# Design review: a nanobody against ribosomal protein L7Ae/L30e/S12e/Gadd45

This site asks a binder to cover exposed hydrophobic side chains while accommodating the lysines and acidic residues around them, on a surface made of helix, loops and a strand edge. The target is ribosomal protein L7Ae/L30e/S12e/Gadd45 from Caldicellulosiruptor, possibly a single domain of it, and the binder is a 124-residue nanobody (VHH).

Target sequence: MSSSDIEALKTSQKTVGARQTAQAIQKGKAKVVFVAKDSDEWVVRDIIDMCKQKGIKLVFVDSKKELGKICGISVAASSAAIIE

Starting binder sequence: EVQLVESGGGVVQPGRSLRLSCAASGFTLRDYDMHWVRQAPGKGLEWIGNILFFDLTYYNPSLKSLVTISRDDSTNTLYLQMNSLRAEDTAIYYCAKNKDDTYYPNPLQGIDYWGKGTLVTVSS

Backbone model:
């Protein structure tokens, strides 16, 4: 796990959740994308595909609960992106 | 101790298919993203593809129609199926383990352990 990217996610402008994260990737605004390993495949597959296609750095986090905590929200998150 | 041992290489005729195996020990394959990489004589490393959790696979676009990566969790073994082999596919083929849960735009940047390699020679 890249600790520097995790620390950046805590303090940066970000998207949280699959819809916002996918939109940021499509618009070319996502700098680093995060995906929780315990997400349902169908929720995150398009995000992973787009990251690979567009050459975006992709960080996997152990759980949706952990990713939610990193993002500073009270709920689980399947994915997130640093946008600036 | 992490070990990756490739096998299944050898001399094959052009147009034939070949399946390479990579036996892993010291870790569980499914816990890590795994890669296949090759190096032709006198050339640099060429990334072939990888397999992620959920068995999602991604391939070098130039090789996508020729190769398939799979794994068998019960034997902790990674596979590379290669079809319609050509002389230019002659290379040492390596399986490789990603170091952590990060993928970089250049997939080779994430690799921290390499197998010893298995030689495939495509010759008539």
């Amino acid at each position: 796990m890249s600790s520097s990217d995790i620390e950046a996610l805590k303090t940066s402008q970000k998207t949280v959740g699959a819809r916002q994260t996918a939109q940021a990737i499509q618009k070319g605004k996502a700098k680093v994308v995060f995906v929780a390993k315990d997400s349902d495949e169908w929720v995150v597959r398009d995000i992973i595909d787009m990251c690979k296609q567009k050459g975006i750095k992709l960080v996997f986090v152990d759980s949706k609960k952990e990713l939610g905590k990193i993002c500073g929200i009270s709920v689980a998150a399947s994915s997130a992106a640093i946008i600036e | 101790e992490v070990q990756l041992v490739e096998s299944g290489g050898g001399v094959v005729q052009p147009g034939r298919s070949l399946r390479l195996s990579c036996a892993a020990s010291g870790f569980t394959l499914r816990d890590y993203d795994m890669h296949w990489v090759r190096q032709a004589p006198g050339k640099g490393l060429e990334w072939i593809g990888n397999i992620l959790f959920f068995d999602l696979t991604y391939y070098n676009p130039s090789l996508k129609s020729l190769v398939t990566i799979s794994r068998d969790d019960s034997t902790n073994t990674l596979y590379l199926q290669m079809n319609s082999l050509r002389a230019e596919d002659t290379a040492i083929y390596y399986c490789a383990k990603n170091k952590d849960d990060t993928y970089y735009p250049n997939p080779l940047q994430g690799i921290d352990y390499w197998g010893k390699g298995t030689l495939v020679t495509v010759s008539s």

All structures and outcomes here are computed predictions, and none has been measured. Numbering is sequential along each chain and follows no antibody scheme.

In the starting design, the binder's CDR2 lies against the target's helical residues from E41 to K52 and reaches K37 and F60. CDR3 runs along the target strand, making backbone hydrogen bonds with its L58 and F60. Each variant is built on and compared with the reference, the best design so far, beginning with this one.

## 1. Y58F

Binder Y58, in CDR2, rests against target I48, D49 and K52 and hydrogen-bonds to D49. Relative to the reference, Y58F is predicted to be neutral for binding and is not adopted. Phenylalanine keeps the packing without the hydrogen bond, and binder Y103 gains contact with target L58. The hydroxyl therefore seems to contribute little.

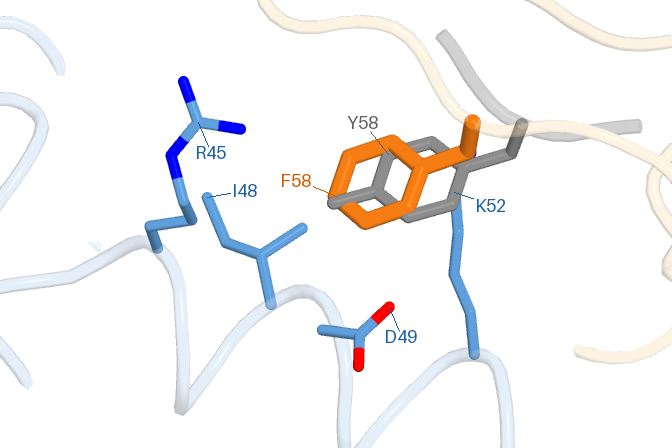
Y58F beside target R45, I48, D49 and K52, with the old side chain in gray, the new one in orange and target residues in blue. Throughout, dashed lines are the polar contacts of just the one model drawn; the text counts only contacts that most of the models share.

## 2. D100K and Y103W

In CDR3, D100 grazes target M1, while Y103 contacts target F60 and pairs with the backbone of L58. Carrying D100K and Y103W, the binder is predicted to interact more strongly, and it becomes the reference. K100 only brushes target K37. W103 keeps the backbone bond and lies against target K52, I56 and L58. The larger ring may cover this surface better, but this comparison cannot credit either mutation alone.

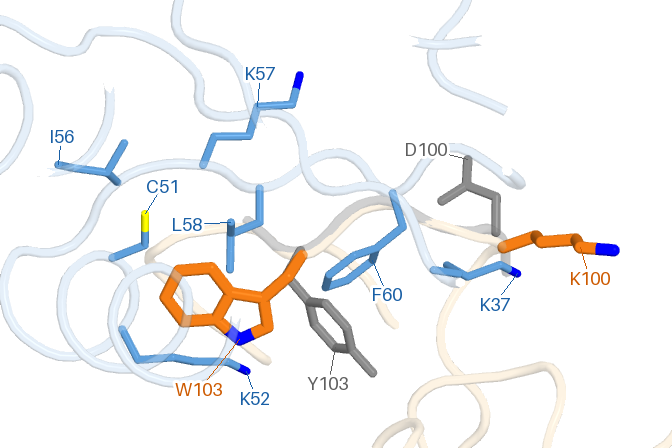
D100K and Y103W with target K37, K52, I56, L58 and F60.

## 3. W103Y

This mutation restores tyrosine where W103 touches target K52, I56 and L58. In the model, the variant looks like neither a better nor a worse binder, so W103 stays. Tyrosine retains the backbone bond and the contacts with K52 and L58, losing I56. With binder K100 present, tryptophan shows no clear advantage in this design.

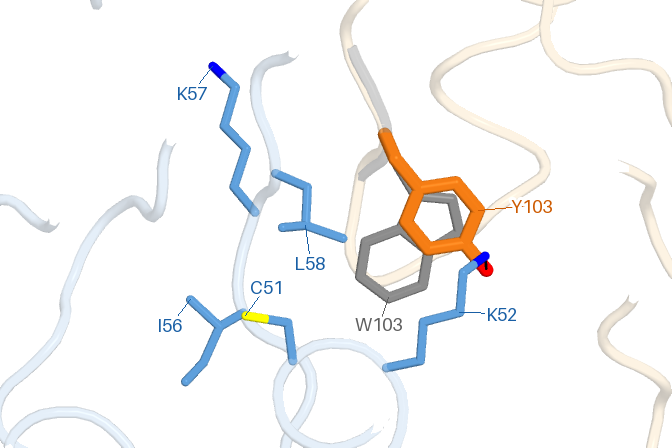
W103Y with target C51, K52, I56, K57 and L58.

## 4. D33I

Binder D33, in CDR1, makes only glancing contact with target K52. D33I is predicted to benefit binding and is carried forward. Isoleucine settles against target F60, while binder L52 gains contact with target I48 and binder F54 with target V35 and K37. Replacing a carboxylate with hydrocarbon probably extends the nonpolar patch and lowers the cost of excluding water.

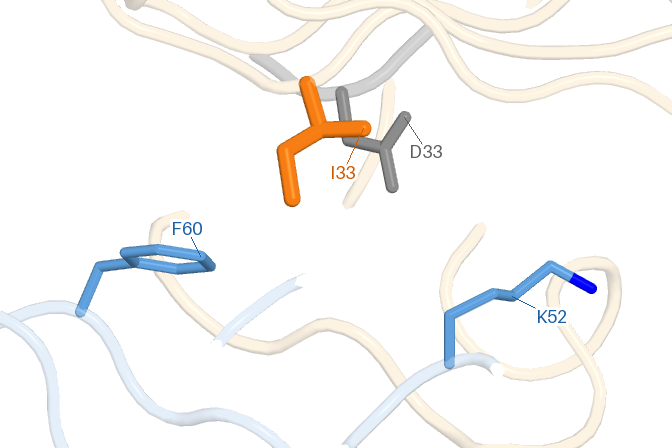
D33I with target K52 and F60.

## 5. L56I

Binder L56, in CDR2, leans on target E41 and R45. With L56I, the computed interaction is weaker than that of the reference, and leucine stays. Isoleucine touches the same residues, so the contacts do not explain the loss. Branching nearer the backbone may suit this loop less well.

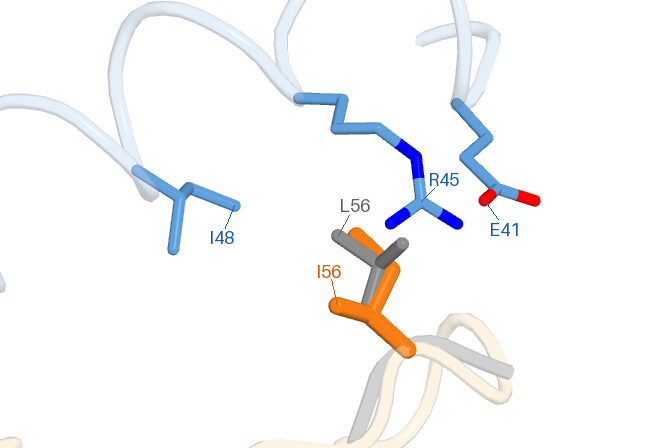
L56I with target E41, R45 and I48.

## 6. Y58H and Y104P

Binder Y58 contacts target I48, D49 and K52, and Y104 in CDR3 lies along target K57. The variant with Y58H and Y104P looks like a worse binder in the model and is set aside. Histidine keeps the D49 hydrogen bond and the K52 contact but loses I48, and proline scarcely reaches K57. Binder L56 shifts from target E41 to I48, and binder F54 loses target V35. Reduced packing at either mutated position, or proline's backbone constraint, could be responsible.

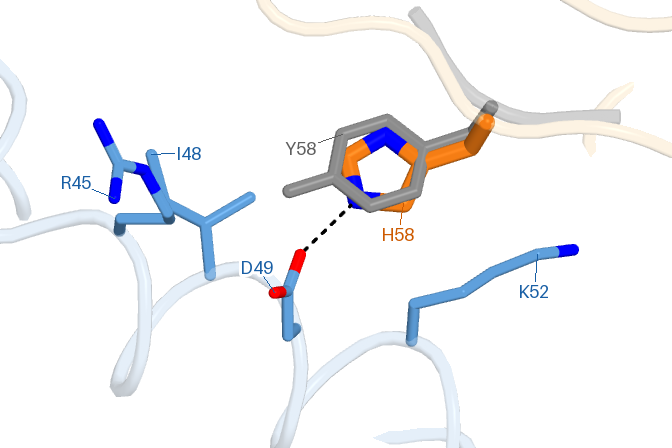
Y58H with target R45, I48, D49 and K52.

## 7. K100Q and W103F

Binder K100 skims target S2 and K37, while W103 now contacts target I48, K52 and L58. Together, K100Q and W103F are predicted to be detrimental to binding, and neither is kept. Glutamine brushes K37, and phenylalanine holds K52, L58 and the backbone bond but loses I48. The smaller ring may cover the helix less fully, although the two effects are not separated.

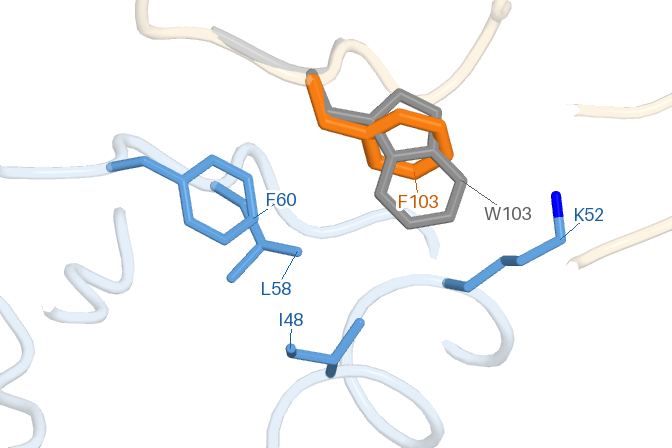
W103F with target I48, K52, L58 and F60.

## 8. K100D

This mutation returns the starting aspartate to a position where lysine lightly touches target S2 and K37. Carrying K100D, the binder forms a stronger predicted interaction and becomes the reference. D100 grazes target M1 and S2, and neighboring binder D101 gains packing against target K37. An acid may be more compatible than a lysine with nearby K37 and the target's amino terminus. Since the opposite mutation is part of the favorable pair in variant 2, this preference may depend on the surrounding sequence.

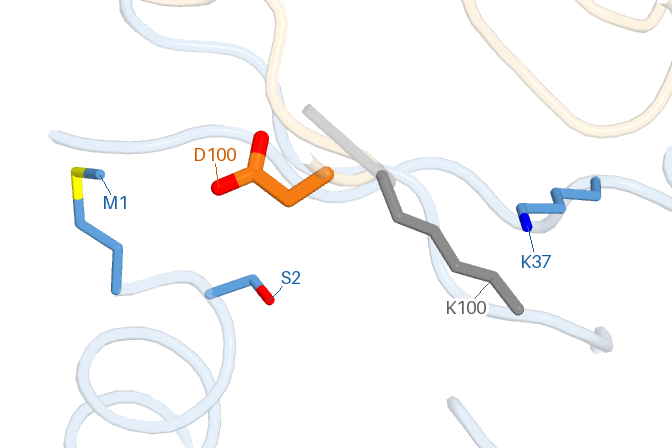
K100D with target M1, S2 and K37.

## 9. Y104I

Binder Y104 lies along target K57. The Y104I variant looks like a far worse binder in the model, and tyrosine stays. Isoleucine still touches K57, but binder P105 no longer does. A flat ring may support both the lysine side chain and the local CDR3 shape better, though the small contact change hardly accounts for so large a loss.

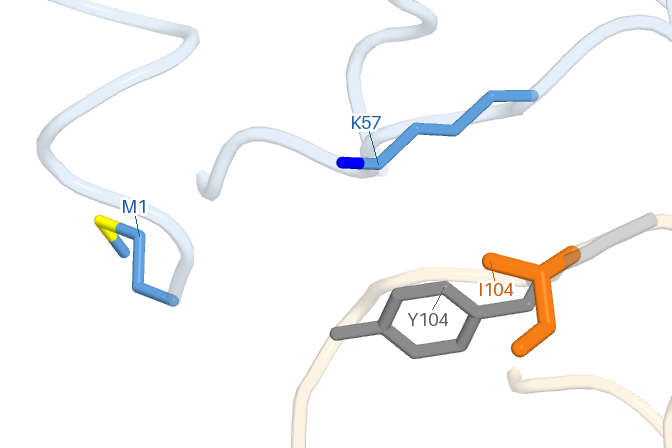
Y104I with target M1 and K57.

## 10. L52K and F53Y

In CDR2, L52 sits at the edge of contact with target I48 and F60, and F53 presses on target K37 and F60. L52K with F53Y is predicted to be strongly detrimental to binding, and the pair is dropped. The variant cannot be placed reliably on the target, so its contacts are unknown. Burying a charge near hydrophobic residues is a plausible cause, but the added hydroxyl could also contribute.

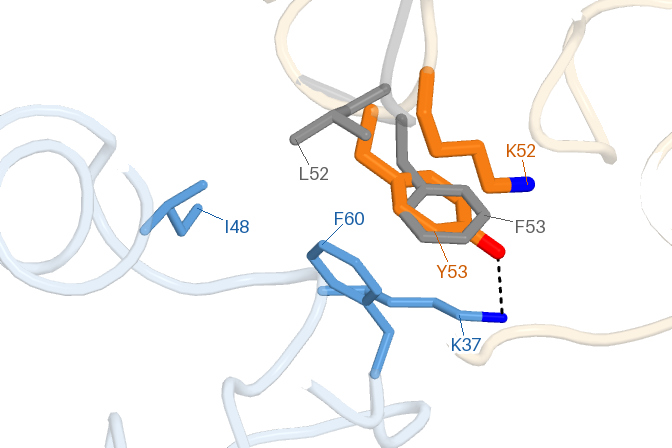
L52K and F53Y with target K37, I48 and F60.

## 11. W103Y

Tyrosine again replaces W103, which contacts target K52 and L58, this time in a binder carrying I33 and D100. With W103Y, the modelled interaction is weaker, so tryptophan remains. Tyrosine keeps both contacts and the backbone bond, leaving no evident explanation. The contrast with variant 3 suggests that a mutation tolerated in one background can be costly in another.

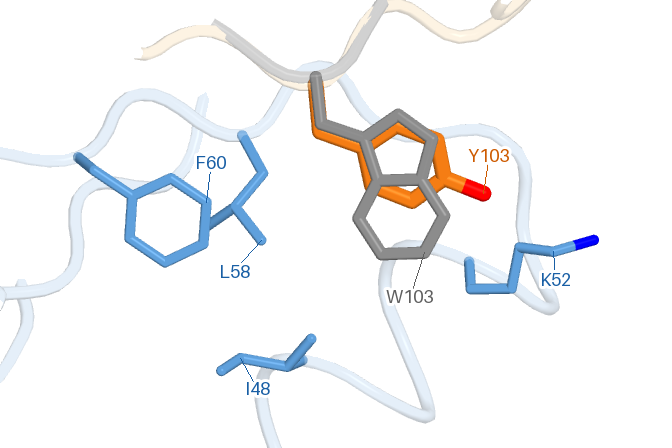
W103Y with target I48, K52, L58 and F60.

## 12. K99Y

Binder K99, in CDR3, has no consistent contact with the target. The K99Y variant is predicted to be a worse binder and is not retained. Tyrosine finds no steady partner either, so any cause is probably indirect, perhaps a change in loop conformation.

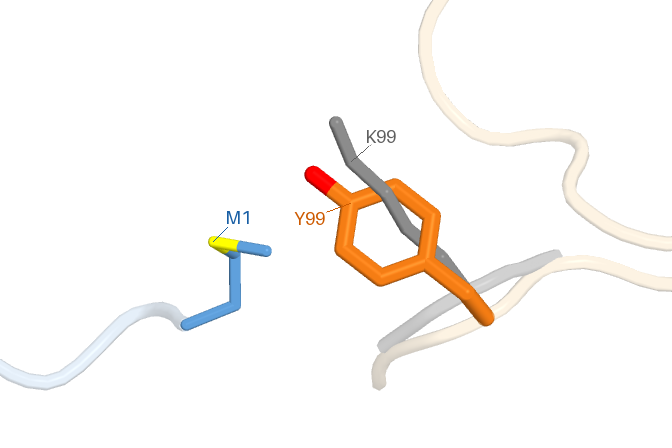
K99Y with target M1.

## 13. T102H

Binder T102 touches target K57 and sits between the CDR3 residues that bond to the target strand. T102H is expected to be highly detrimental to binding, and threonine stays. Histidine keeps K57 and also reaches target S2 and V59. These added contacts may reflect crowding, with the bulkier ring straining a segment that has to lie close to the strand.

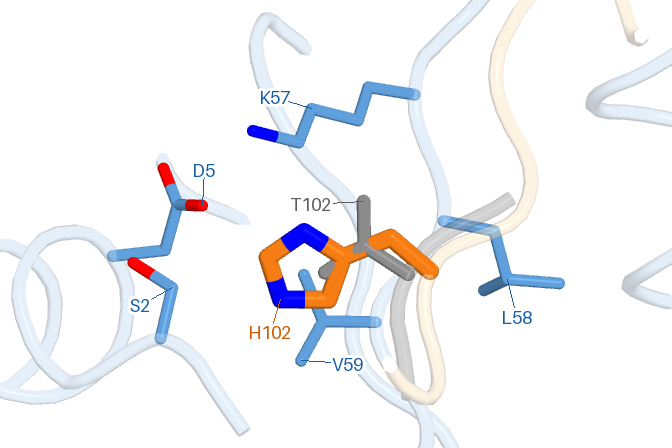
T102H with target S2, D5, K57, L58 and V59.

## 14. D101Y

Binder D101 contacts target K37 and F60, forming a salt bridge with the former and a backbone hydrogen bond with the latter, close to the like charge of target D62. Carrying D101Y, the binder has a weaker computed interaction, and the reference stands. Tyrosine preserves the bond and packing with F60 but gives up K37, and binder F54 loses contact with target F60. The salt bridge probably outweighs any repulsion from D62.

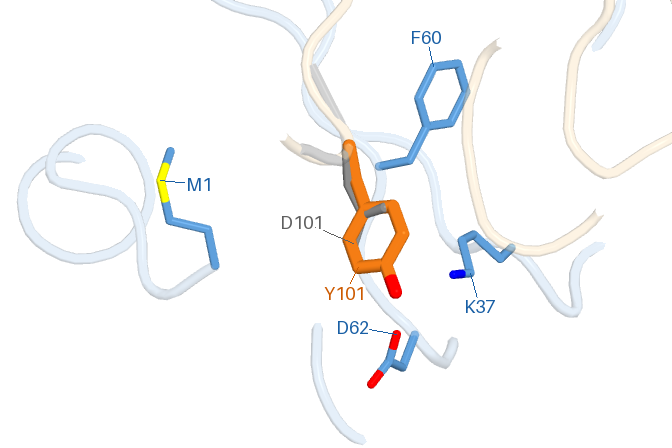
D101Y with target M1, K37, F60 and D62.

## 15. D101I

Isoleucine now replaces the same aspartate, the partner of target K37 and F60. The D101I variant looks like a far worse binder in the model and is discarded. It keeps the backbone bond and contacts target S2, V59 and F60, but this packing apparently cannot replace the salt bridge. Its branched shape may fit poorly against the strand, which could explain the larger loss than with tyrosine.

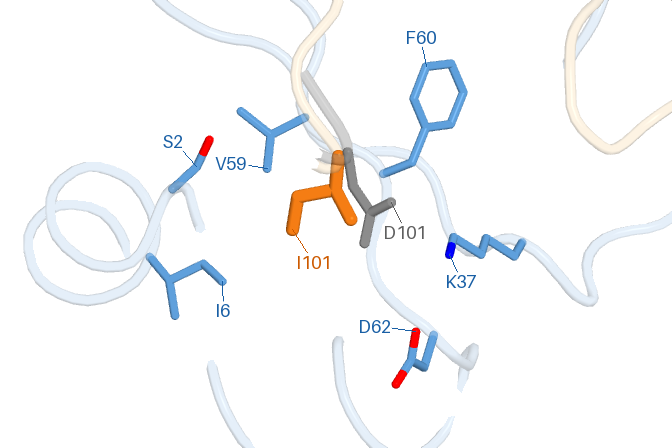
D101I with target S2, K37, V59, F60 and D62.

## 16. F54R

Binder F54, in CDR2, is surrounded by target V35, K37, S39, V44, I48 and F60. F54R is predicted to benefit binding and enters the reference. Arginine exchanges that packing for hydrogen bonds to the backbone of target K37 and S39. Binder L52 and W103 gain contact with target F60, and binder F53 with target V44. Meanwhile, binder Y58 lets go of target D49, and binder D101 loses packing with target K37 but keeps the salt bridge. The guanidinium group probably satisfies loop carbonyls to which a phenyl ring cannot donate hydrogen bonds.

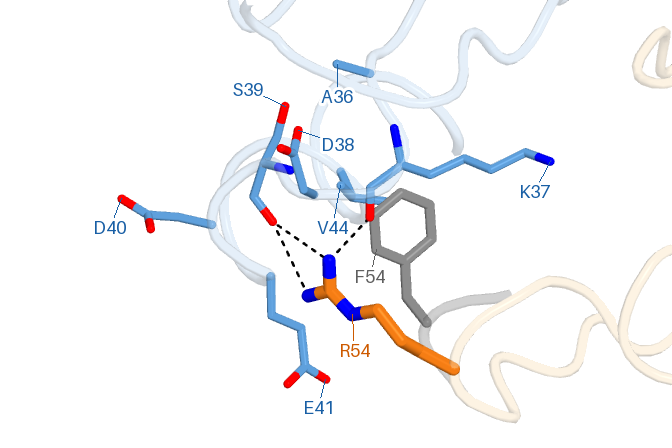
F54R with target A36, K37, D38, S39, D40, E41 and V44.

## 17. R54Y

Binder R54 hydrogen-bonds to the target backbone at K37 and S39. With R54Y, the predicted interaction is weaker, and arginine stays. Tyrosine bonds to the backbone of target A36 and touches K37, E41, V44 and I48. Binder W47 gains target K52, binder Y58 regains its bond to target D49, and binder L52 moves from target F60 to I48. Binder F53 and D100 lose target V44 and M1, respectively. Arginine's reach, donor groups and charge seem to suit this acidic loop better than either aromatic ring.

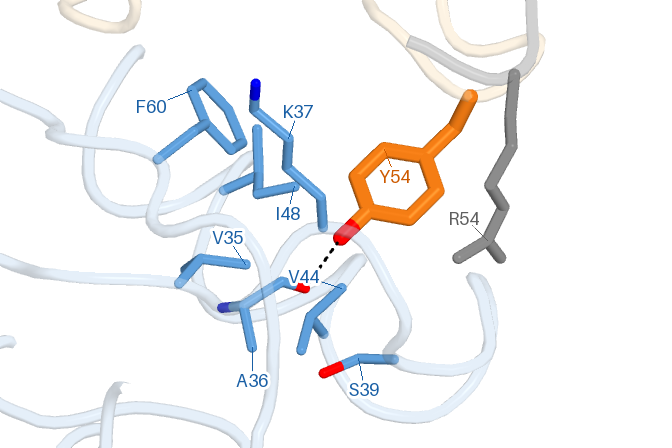
R54Y with target A36, K37, S39, V44, I48 and F60.

## What the target wants from a binder

The best design overall is variant 16, which differs from the start by D33I, F54R and Y103W. It is predicted to bind far better than the starting design, and its interface is modelled with confidence.

Final binder sequence: EVQLVESGGGVVQPGRSLRLSCAASGFTLRDYIMHWVRQAPGKGLEWIGNILFRDLTYYNPSLKSLVTISRDDSTNTLYLQMNSLRAEDTAIYYCAKNKDDTWYPNPLQGIDYWGKGTLVTVSS

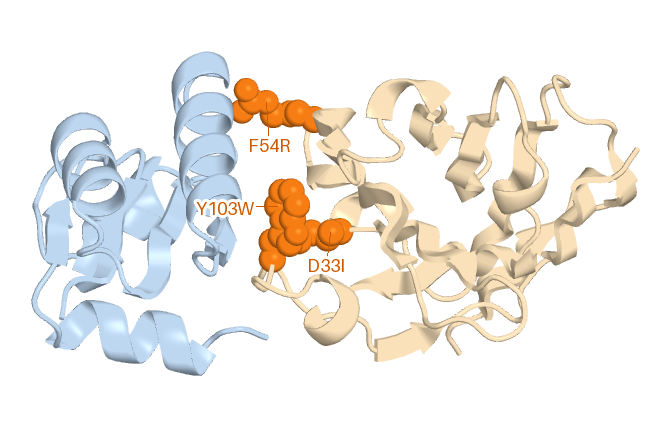
The final complex, with the target in pale blue, the binder in pale orange and the side chains that differ from the start as orange spheres.

The predictions favor a CDR3 that pairs with the target strand, through backbone bonds from binder positions 101 and 103 to target F60 and L58. Along this segment they favor aspartate at 101 for target K37, a compact threonine at 102 and tyrosine at 104 beside target K57. Aspartate at 100 and tryptophan at 103 are preferred in the later designs, although both preferences appear to depend on context.

They also favor nonpolar cover for target F60, supplied by binder I33, L52 and F53, alongside an arginine at 54 that bonds to the target's loop backbone. Binder position 56 does better with leucine than isoleucine, and position 58 accepts tyrosine or phenylalanine against target I48.

The predictions argue against removing the binder's acid at 101, placing histidine at 102, isoleucine at 104 or tyrosine at 99, and combining L52K with F53Y. On this surface, they reward a side chain's fit to the local shape and charge more consistently than added contact.